The target is a site-specific integrase from Halobacteria, possibly a single domain of it.

Target sequence: MPRADVDVPDRPDDAPGVRDVEYWLGVYKTVDDVPDRYRLESFEARFRDEDTWGEYLATRDDLAESTKKNSWYPCGDRFKKYMREEVGRHHALPHPEDVEAYLAHIRDGGYSIKVTERSDNTVYYQHLSPLKTFFNWLVHHVDYPHVYNPILLAGHAGGVTREVWYWQTDYKPDYGDRNDE

Starting antibody Fv, with VH and VL each numbered sequentially: VH: QVQLVQSGAEVKKPGSSVKVSCKASGGLFRDMFISWVRQAPGQGLEWMGWIPVEEDTPNYAQKFQGRVIITADESSNTAYMELNSLKSEDTAVYYCAKGIEFEYGGKTHVNPFAFDIWGQGTMVTVSS VL: DIVLTQTPLSLPVSLGDQASISCRSSQSYVEYDDDTQFHWYLQKPGQSPKLLIYKVSNRASGVPDRFSGSGSGTDFTLKISRVEAEDLGVYFCSQLFQFPPLTFGAGTKLELK

Co-folded model of the target and the binder:
């Protein structure tokens, strides 16, 4: 059975709220708006043989070692495998479409021997959010060429990434009817 | 209605281990994120770790790394917290708690960090 | 780790008073977090904590409308418009930044004068 439709809000025209993915976008809303020389695929030589995910995790002294071992290293390893084997690019250099395809695969139970699908809550908290923070780190780091976060562009474009984003943000303010009674 | 029911109070000697159980009912256990929080007598709340049951990927606060093991058993709808190498300062009430759930669009949403349902607490006393 | 500083640590009141409890976070959500995980709990003597407010301002089910939460950035406030006897106890704020660990404030004891 296909998944039930998720009620995702229309893209805001002017002033996105903090719960909208558009609030967190930079100047580029789509990859087509990005000059060719700044598109992430232009930087493959810069990242050859670099464990960029590992460099990021080394900065996260706030994460316990069990958190890194059980959640964040596996998250990176899955994404590295996907980028290497299905896309043919370094894990720091996805297109937004690569992100969308990856997260759709994750939601369908990819890289698991235990489940045949994942809830949107799990996809957000265990898969999307760690990758989002990685690319946010790259965008704000003086030594990296990133001028956009491909996770955010994927969420703006739609699909599973957008569904998962709005699922976790409590988009409907009257949440809490059901299990609190 | 979701309920979390914990195992009974325990008295332990320093250097031993304790394993507290937390049985869930009235909800879908697989969708739960179960946290463990402790409270020493007269003290505040201290988060120890959690387990997203679906992913089965426990995470621990750094303070407890190497001493705590959090697991979940879907066949019995029970989460467990084991604390090893007990010291007198581990004397506390240990709570399990789950994130708030709500339904929207025919699906269950979870905020795993807002704990709406707590177990009754398990007193663990560590004394010689 | 995020440090949460609650003030006051003790708040003596008379029944019917307005009460206000503050919690200041050592980190701001404004630039780096799409999801403000800031919550308030009440713990009555001998009981488990009870969720009052989640994500800054949302009342949990069954929580009376005399409770309200507000704040942004580093400064968060819980207000009780008219204190009742059942409101006495210790109030805790909690927060995380992006991913665990989750931290709690030290608590504010609401007690009768």
């Amino acid at each position: 059975m296909p998944r039930a439709d998720v009620d995702v809000p229309d893209r805001p025209d002017d002033a996105p709220g903090v719960r909208d993915v558009e609030y967190w976008l930079g100047v580029y809303k789509t990859v087509d708006d990005v000059p060719d020389r700044y598109r992430l695929e232009s930087f493959e030589a810069r990242f050859r043989d670099e464990d960029t995910w590992g460099e990021y995790l080394a900065t996260r002294d706030d994460l316990a070692e069990s958190t890194k071992k059980n959640s964040w290293y596996p998250c990176g390893d899955r994404f590295k495998k996907y980028m290497r084997e299905e896309v043919g690019r370094h894990h720091a250099l996805p297109h937004p479409e690569d992100v969308e395809a990856y997260l759709a695969h994750i939601r369908d139970g990819g890289y698991s021997i235990k489940v045949t699908e994942r809830s949107d809550n799990t996809v957000y908290y265990q898969h999307l959010s760690p990758l989002k923070t990685f690319f946010n780190w790259l965008v704000h780091h003086v030594d990296y060429p990133h001028v956009y976060n491909p996770i955010l562009l994927a969420g703006h474009a739609g699909g599973v990434t957008r569904e998962v984003w709005y699922w976790q943000t409590d988009y409907k303010p009257d949440y809490g009817d059901r299990n609190d009674e | 209605q979701v309920q979390l029911v914990q195992s009974g109070a325990e008295v332990k000697k320093p250097g031993s281990s304790v394993k507290v159980s937390c049985k869930a009912s009235g909800g879908l256990f697989r969708d739960m994120f179960i946290s463990w929080v402790r409270q020493a007598p007269g003290q505040g709340l201290e988060w120890m770790g959690w387990i997203p049951v679906e992913e089965d990927t426990p995470n621990y606060a750094q303070k407890f790394q190497g001493r705590v093991i959090i697991t979940a058993d879907e066949s019995s709808n029970t989460a467990y917290m084991e604390l090893n190498s007990l010291k007198s300062e581990d004397t506390a009430v240990y709570y399990c708690a789950k994130g708030i759930e709500f339904e929207y669009g025919g699906k269950t949403h979870v905020n795993p960090f807002a704990f709406d349902i707590w177990g009754q607490g398990t007193m663990v006393t560590v004394s010689s | 780790d995020i440090v949460l500083t609650q003030t006051p640590l003790s708040l003596p009141v008379s029944l019917g008073d307005q009460a206000s409890i503050s919690c200041r976070s050592s980190q701001s959500y404004v630039e780096y977090d799409d999801d403000t995980q800031f919550h308030w709990y009440l713990q009555k003597p001998g009981q488990s904590p009870k969720l009052l407010i989640y994500k800054v301002s949302n009342r949990a089910s069954g929580v009376p409308d005399r409770f309200s939460g507000s704040g942004s950035g580093t400064d968060f406030t819980l207000k009780i418009s008219r204190v009742e006897a059942e409101d006495l106890g210790v109030y805790f704020c909690s927060q995380l930044f992006q991913f665990p660990p989750l931290t709690f404030g030290a608590g504010t004891k609401l007690e009768l004068k």

All structures and effects on binding described here are computed predictions, not measurements.

Variant 1 changes F to L at VH position 33 and E to M at VH position 55. The model predicts greatly impaired binding, and the starting design remains the template. In the template, VH F33 only grazes the target, whereas VH E55 forms a salt bridge with target R118, hydrogen bonds to H127 and lies against T122 and Q126. The variant has no reliable pose. Methionine cannot replace a carboxylate in this polar site, which may explain the loss, although neither substitution is tested alone.

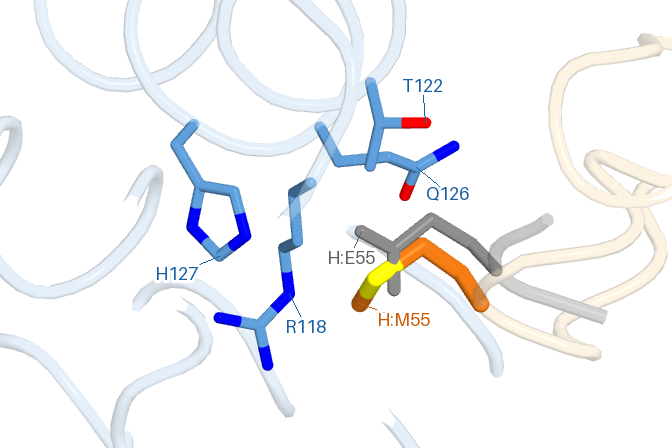
VH E55M beside target R118, T122, Q126 and H127, with the old side chain gray, the new one orange and target residues blue. These views use one predicted model apiece and draw its polar contacts as dashes; some don't hold up in repeat predictions, and the text doesn't count them.

Given P to L at VH position 112 and N to S at VL position 58, the binder is predicted to bind worse, so the template stands. VH P112, in CDR-H3, rests against target Y125, while VL N58 just brushes target R19. The variant cannot be placed with confidence. Proline restricts the backbone, and leucine may loosen the loop or crowd the tyrosine.

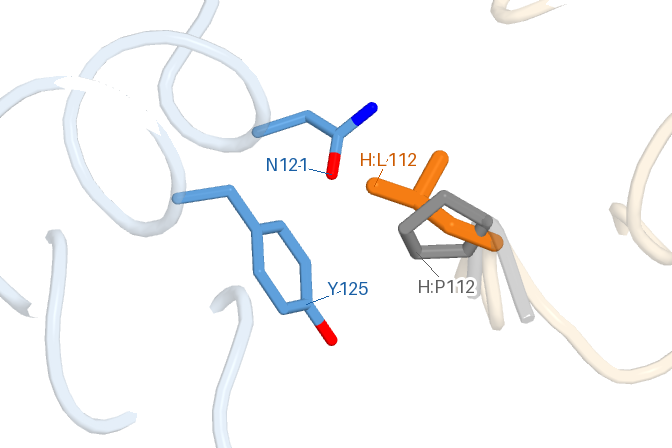
VH P112L with target N121 and Y125.

Variant 3 changes K to F at VH position 107 and P to I at VH position 112. Predicted binding is sharply reduced, and both substitutions are discarded. Template VH K107 lies against target A4 and W167. An aromatic ring might seem to suit that tryptophan, but no dependable complex emerges. With the proline also missing, the phenylalanine cannot be judged separately.

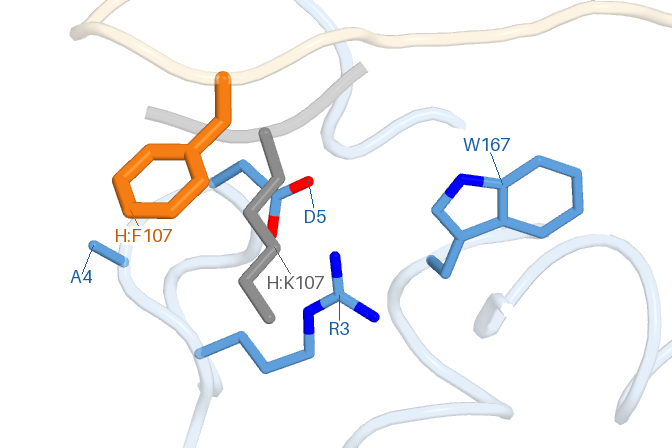
VH K107F with target R3, A4, D5 and W167.

For P to F at VH position 112 with S to K at VL position 61, the model predicts greatly impaired binding, and the template is retained. VL S61 has only a marginal contact with target D180, and the variant's pose is uncertain. Leucine, isoleucine and phenylalanine have now each accompanied a loss at VH position 112. The shared result suggests that proline's compact shape matters more near target Y125 than added hydrophobic surface.

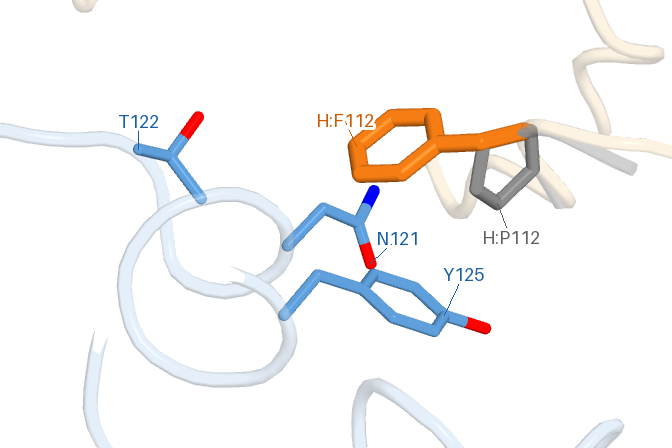
VH P112F with target N121, T122 and Y125.

With P to V at VH position 52 and F to H at VL position 99, the binder is expected to bind better, and variant 5 becomes the template. VH V52 settles against target Q126, which the proline hardly reached, while VH E55 gives up its contact there. VL F99 lay against target T67 and W72. The histidine keeps W72, trades T67 for P130 and hydrogen bonds to target S129. A ring that can also hydrogen bond plausibly suits this partly polar surface, though either substitution could account for the gain.

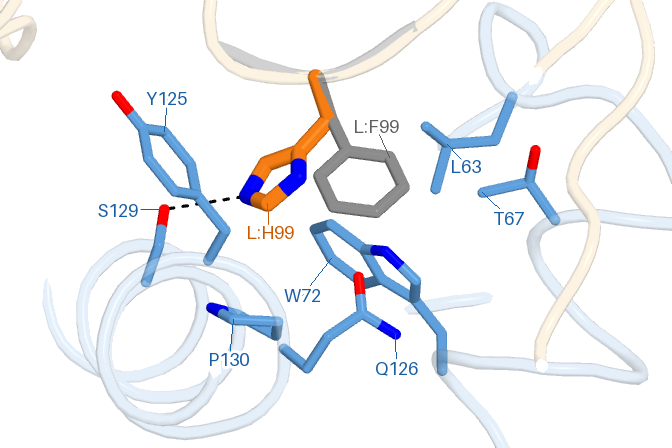
VL F99H with target L63, T67, W72, Y125, Q126, S129 and P130.

Variant 6 changes E to K at VH position 54 and E to Q at VH position 55. Predicted binding falls steeply, and the template stands. VH E54 lies along target R118 and hydrogen bonds to S119 and T122, while VH E55 pairs with the charge of R118. The substitutions turn an acidic tip of CDR-H2 into a basic one, and no credible pose remains. Repulsion from the arginine and lost hydrogen bonds are likely causes.

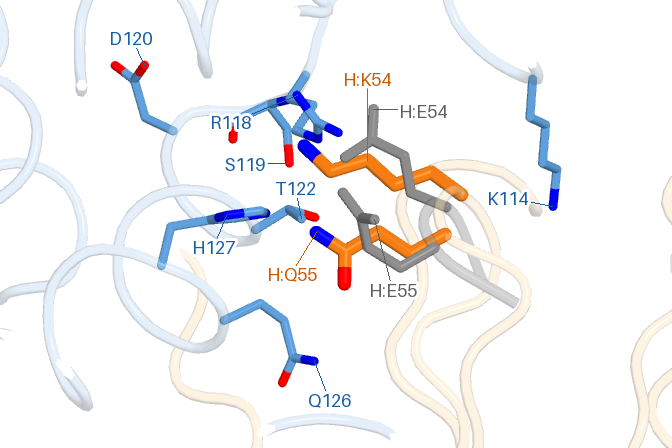
VH E54K and E55Q laid onto the template's pose, with target K114, R118, S119, D120, T122, Q126 and H127.

The model predicts improved binding for D to S at VH position 31 with E to K at VH position 103, making variant 7 the template. VH D31 grazed target S119 and N121, and the serine has no steady partner. VH K103 comes faintly into contact with target D177 and R178, where the glutamate held no stable contact. The pose shifts, adding backbone hydrogen bonds from VH V110 to target N121 and from VL Y32 to target W24, but breaking the salt bridge between VL K55 and target D170. The substituted residues' own contacts do not explain the gain.

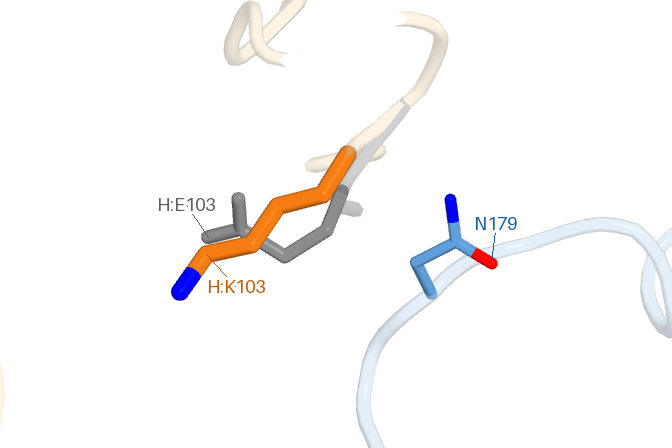
VH E103K with target N179.

If the binder receives E to N at VH position 55 and E to W at VL position 31, it is expected to bind far worse, so neither is kept. VL E31 only skims target W24, and the variant yields no trustworthy pose. Asparagine is shorter than glutamate and cannot form the salt bridge with target R118. Every neutral replacement tried at VH position 55 accompanies a large predicted loss, which points to the charge, although each comes with another substitution.

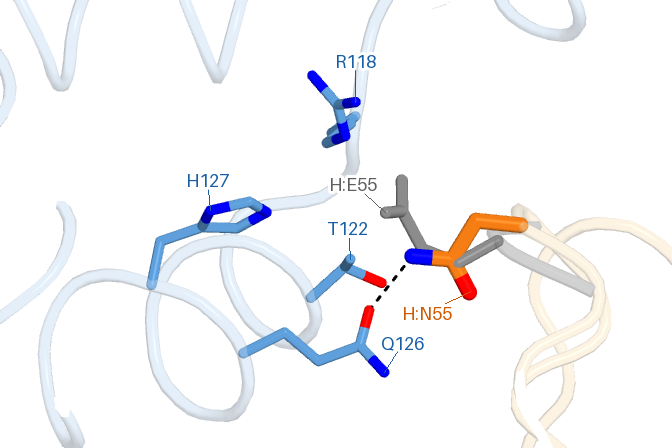
VH E55N with target R118, T122, Q126 and H127.

After M to D at VH position 32 and D to G at VL position 33, predicted binding improves, and variant 9 becomes the template. Neither residue at VH position 32 holds a steady target contact. VL D33 hydrogen bonded to target Y124 and W165 and formed a salt bridge with K132, all of which the glycine only brushes. In a shifted pose, however, VL D34 gains a hydrogen bond to Y124, the backbone of VL Y32 bonds to K132, and that of VH S31 bonds to target N121. Neighboring residues appear to compensate for the missing aspartate.

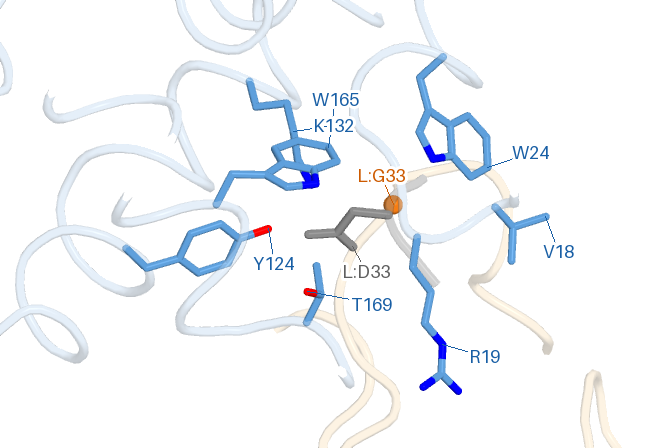
VL D33G with target V18, R19, W24, Y124, K132, W165 and T169.

For R to K at VH position 30 with Y to F at VH position 104, the model predicts essentially unaltered binding, and the template stands. Both basic residues graze target V115, and both aromatic rings lie against target W167. The tyrosine hydroxyl therefore seems dispensable in this pose.

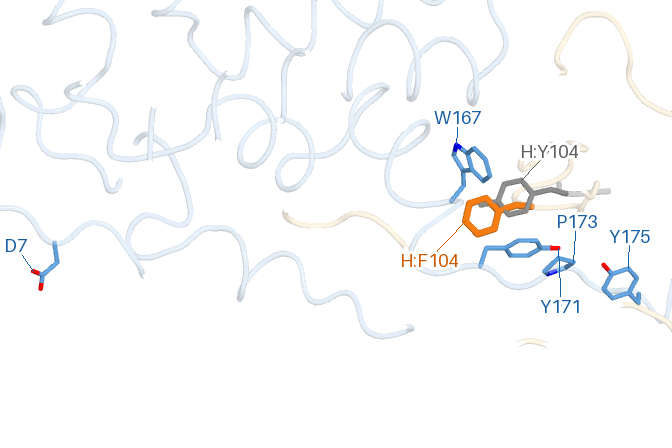
VH Y104F with target D7, W167, Y171, P173 and Y175.

Given K to E at VH position 103 and G to D at VL position 33, the binder is predicted to bind about as well as before, so these reversions are not adopted. VH E103 just reaches target D174, where the template's lysine has no steady partner. VL D33 regains its bonds to target Y124 and K132, but VL D34 loses its own to the same residues. The site seems content with an aspartate from either position. The result also cautions against crediting the earlier gains to VH K103 or VL G33 alone.

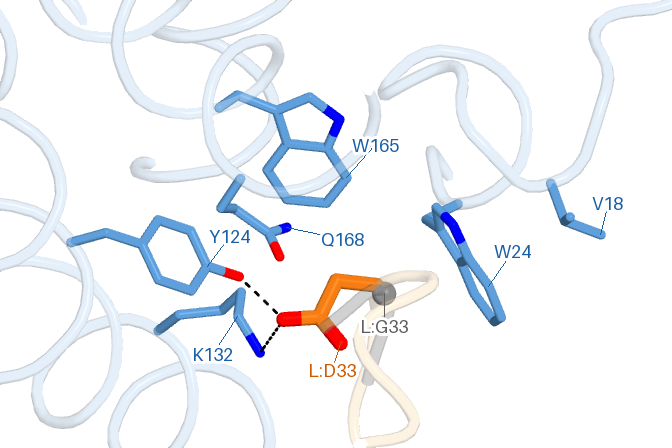
VL G33D with target V18, W24, Y124, K132, W165 and Q168.

After R to L at VL position 59, predicted binding is about unchanged, and the template is retained. Neither side chain makes a lasting contact with the target, consistent with this CDR-L2 position contributing little.

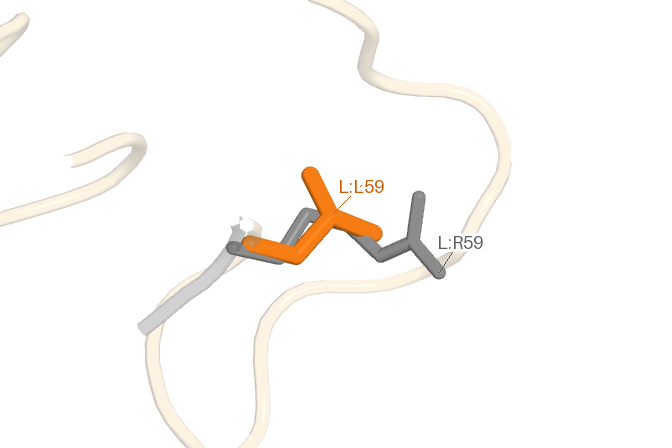
VL R59L, with the old binder laid onto the new pose and no target residue close enough to draw.

The model predicts improved binding for F to N at VH position 33, and variant 13 becomes the template. The phenylalanine grazed target Q126, and the asparagine has no steady contact. The gains lie elsewhere: VH Y104 meets target Y171, and VL Y32 lies against target L152 and hydrogen bonds to N136. This substitution stands alone and so earns the credit, but its effect appears indirect, perhaps through letting other loops settle.

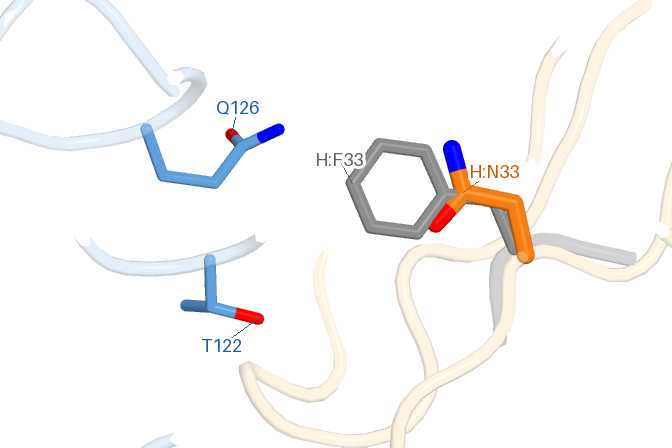
VH F33N with target T122 and Q126.

With P to T at VH position 58 and F to W at VH position 113, the binder is expected to bind worse, and the template stands. The threonine preserves the proline's backbone hydrogen bond to target N70. The tryptophan, however, only skims target Y125, against which the phenylalanine sat closely. The pose shifts, and the contacts of VH S31 with target N121 and of VH Y104 with target Y171 disappear. The larger ring may fit poorly, though losing the proline could also matter.

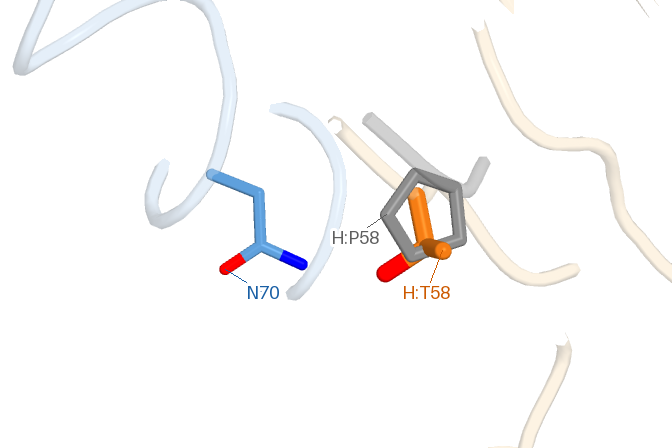
VH P58T with target N70.

After S to N at VH position 31 and Y to A at VL position 32, predicted binding is about the same, and neither is adopted. VH N31 keeps the backbone bond to target N121 and adds contact with S119. VL A32 retains target W24 and the backbone bond to K132, but loses the tyrosine's contacts with N136, N149 and L152. Those contacts may be worth less than they appear, or the asparagine may offset their loss.

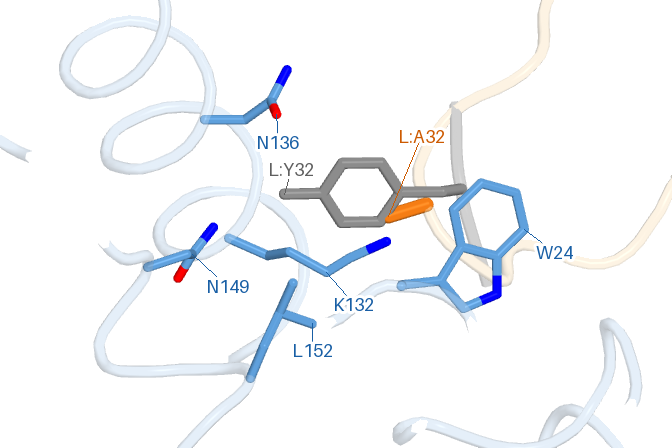
VL Y32A with target W24, K132, N136, N149 and L152.

The best design is variant 13, which has a confidently modelled interface and is predicted to bind far better than the start. It carries D31S, M32D, F33N, P52V and E103K in VH, and D33G and F99H in VL.

Final sequence: VH: QVQLVQSGAEVKKPGSSVKVSCKASGGLFRSDNISWVRQAPGQGLEWMGWIVVEEDTPNYAQKFQGRVIITADESSNTAYMELNSLKSEDTAVYYCAKGIEFKYGGKTHVNPFAFDIWGQGTMVTVSS VL: DIVLTQTPLSLPVSLGDQASISCRSSQSYVEYGDDTQFHWYLQKPGQSPKLLIYKVSNRASGVPDRFSGSGSGTDFTLKISRVEAEDLGVYFCSQLFQHPPLTFGAGTKLELK

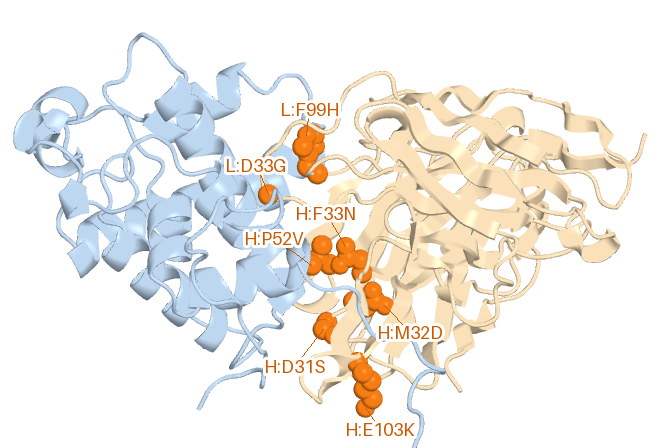
The final complex, with the target pale blue, the binder pale orange and side chains that differ from the start as orange spheres.

Against this target, the predictions favor glutamates at VH positions 54 and 55, facing target R118, S119 and T122, and a CDR-L1 aspartate for target Y124 and K132. In CDR-H3, they favor VH P112 and F113 beside target N121 and Y125, and an aromatic ring at VH position 104 against target W167. Asparagine is preferred to phenylalanine at VH position 33. VH V52 against target Q126 and VL H99 are favored as a pair, with the histidine hydrogen bonding to target R60 and D62 in the final pose. The changes to avoid, each inferred from paired substitutions, are neutralizing or reversing the acidic tip of CDR-H2, putting a larger hydrophobic residue at VH position 112, and combining threonine at VH position 58 with tryptophan at VH position 113.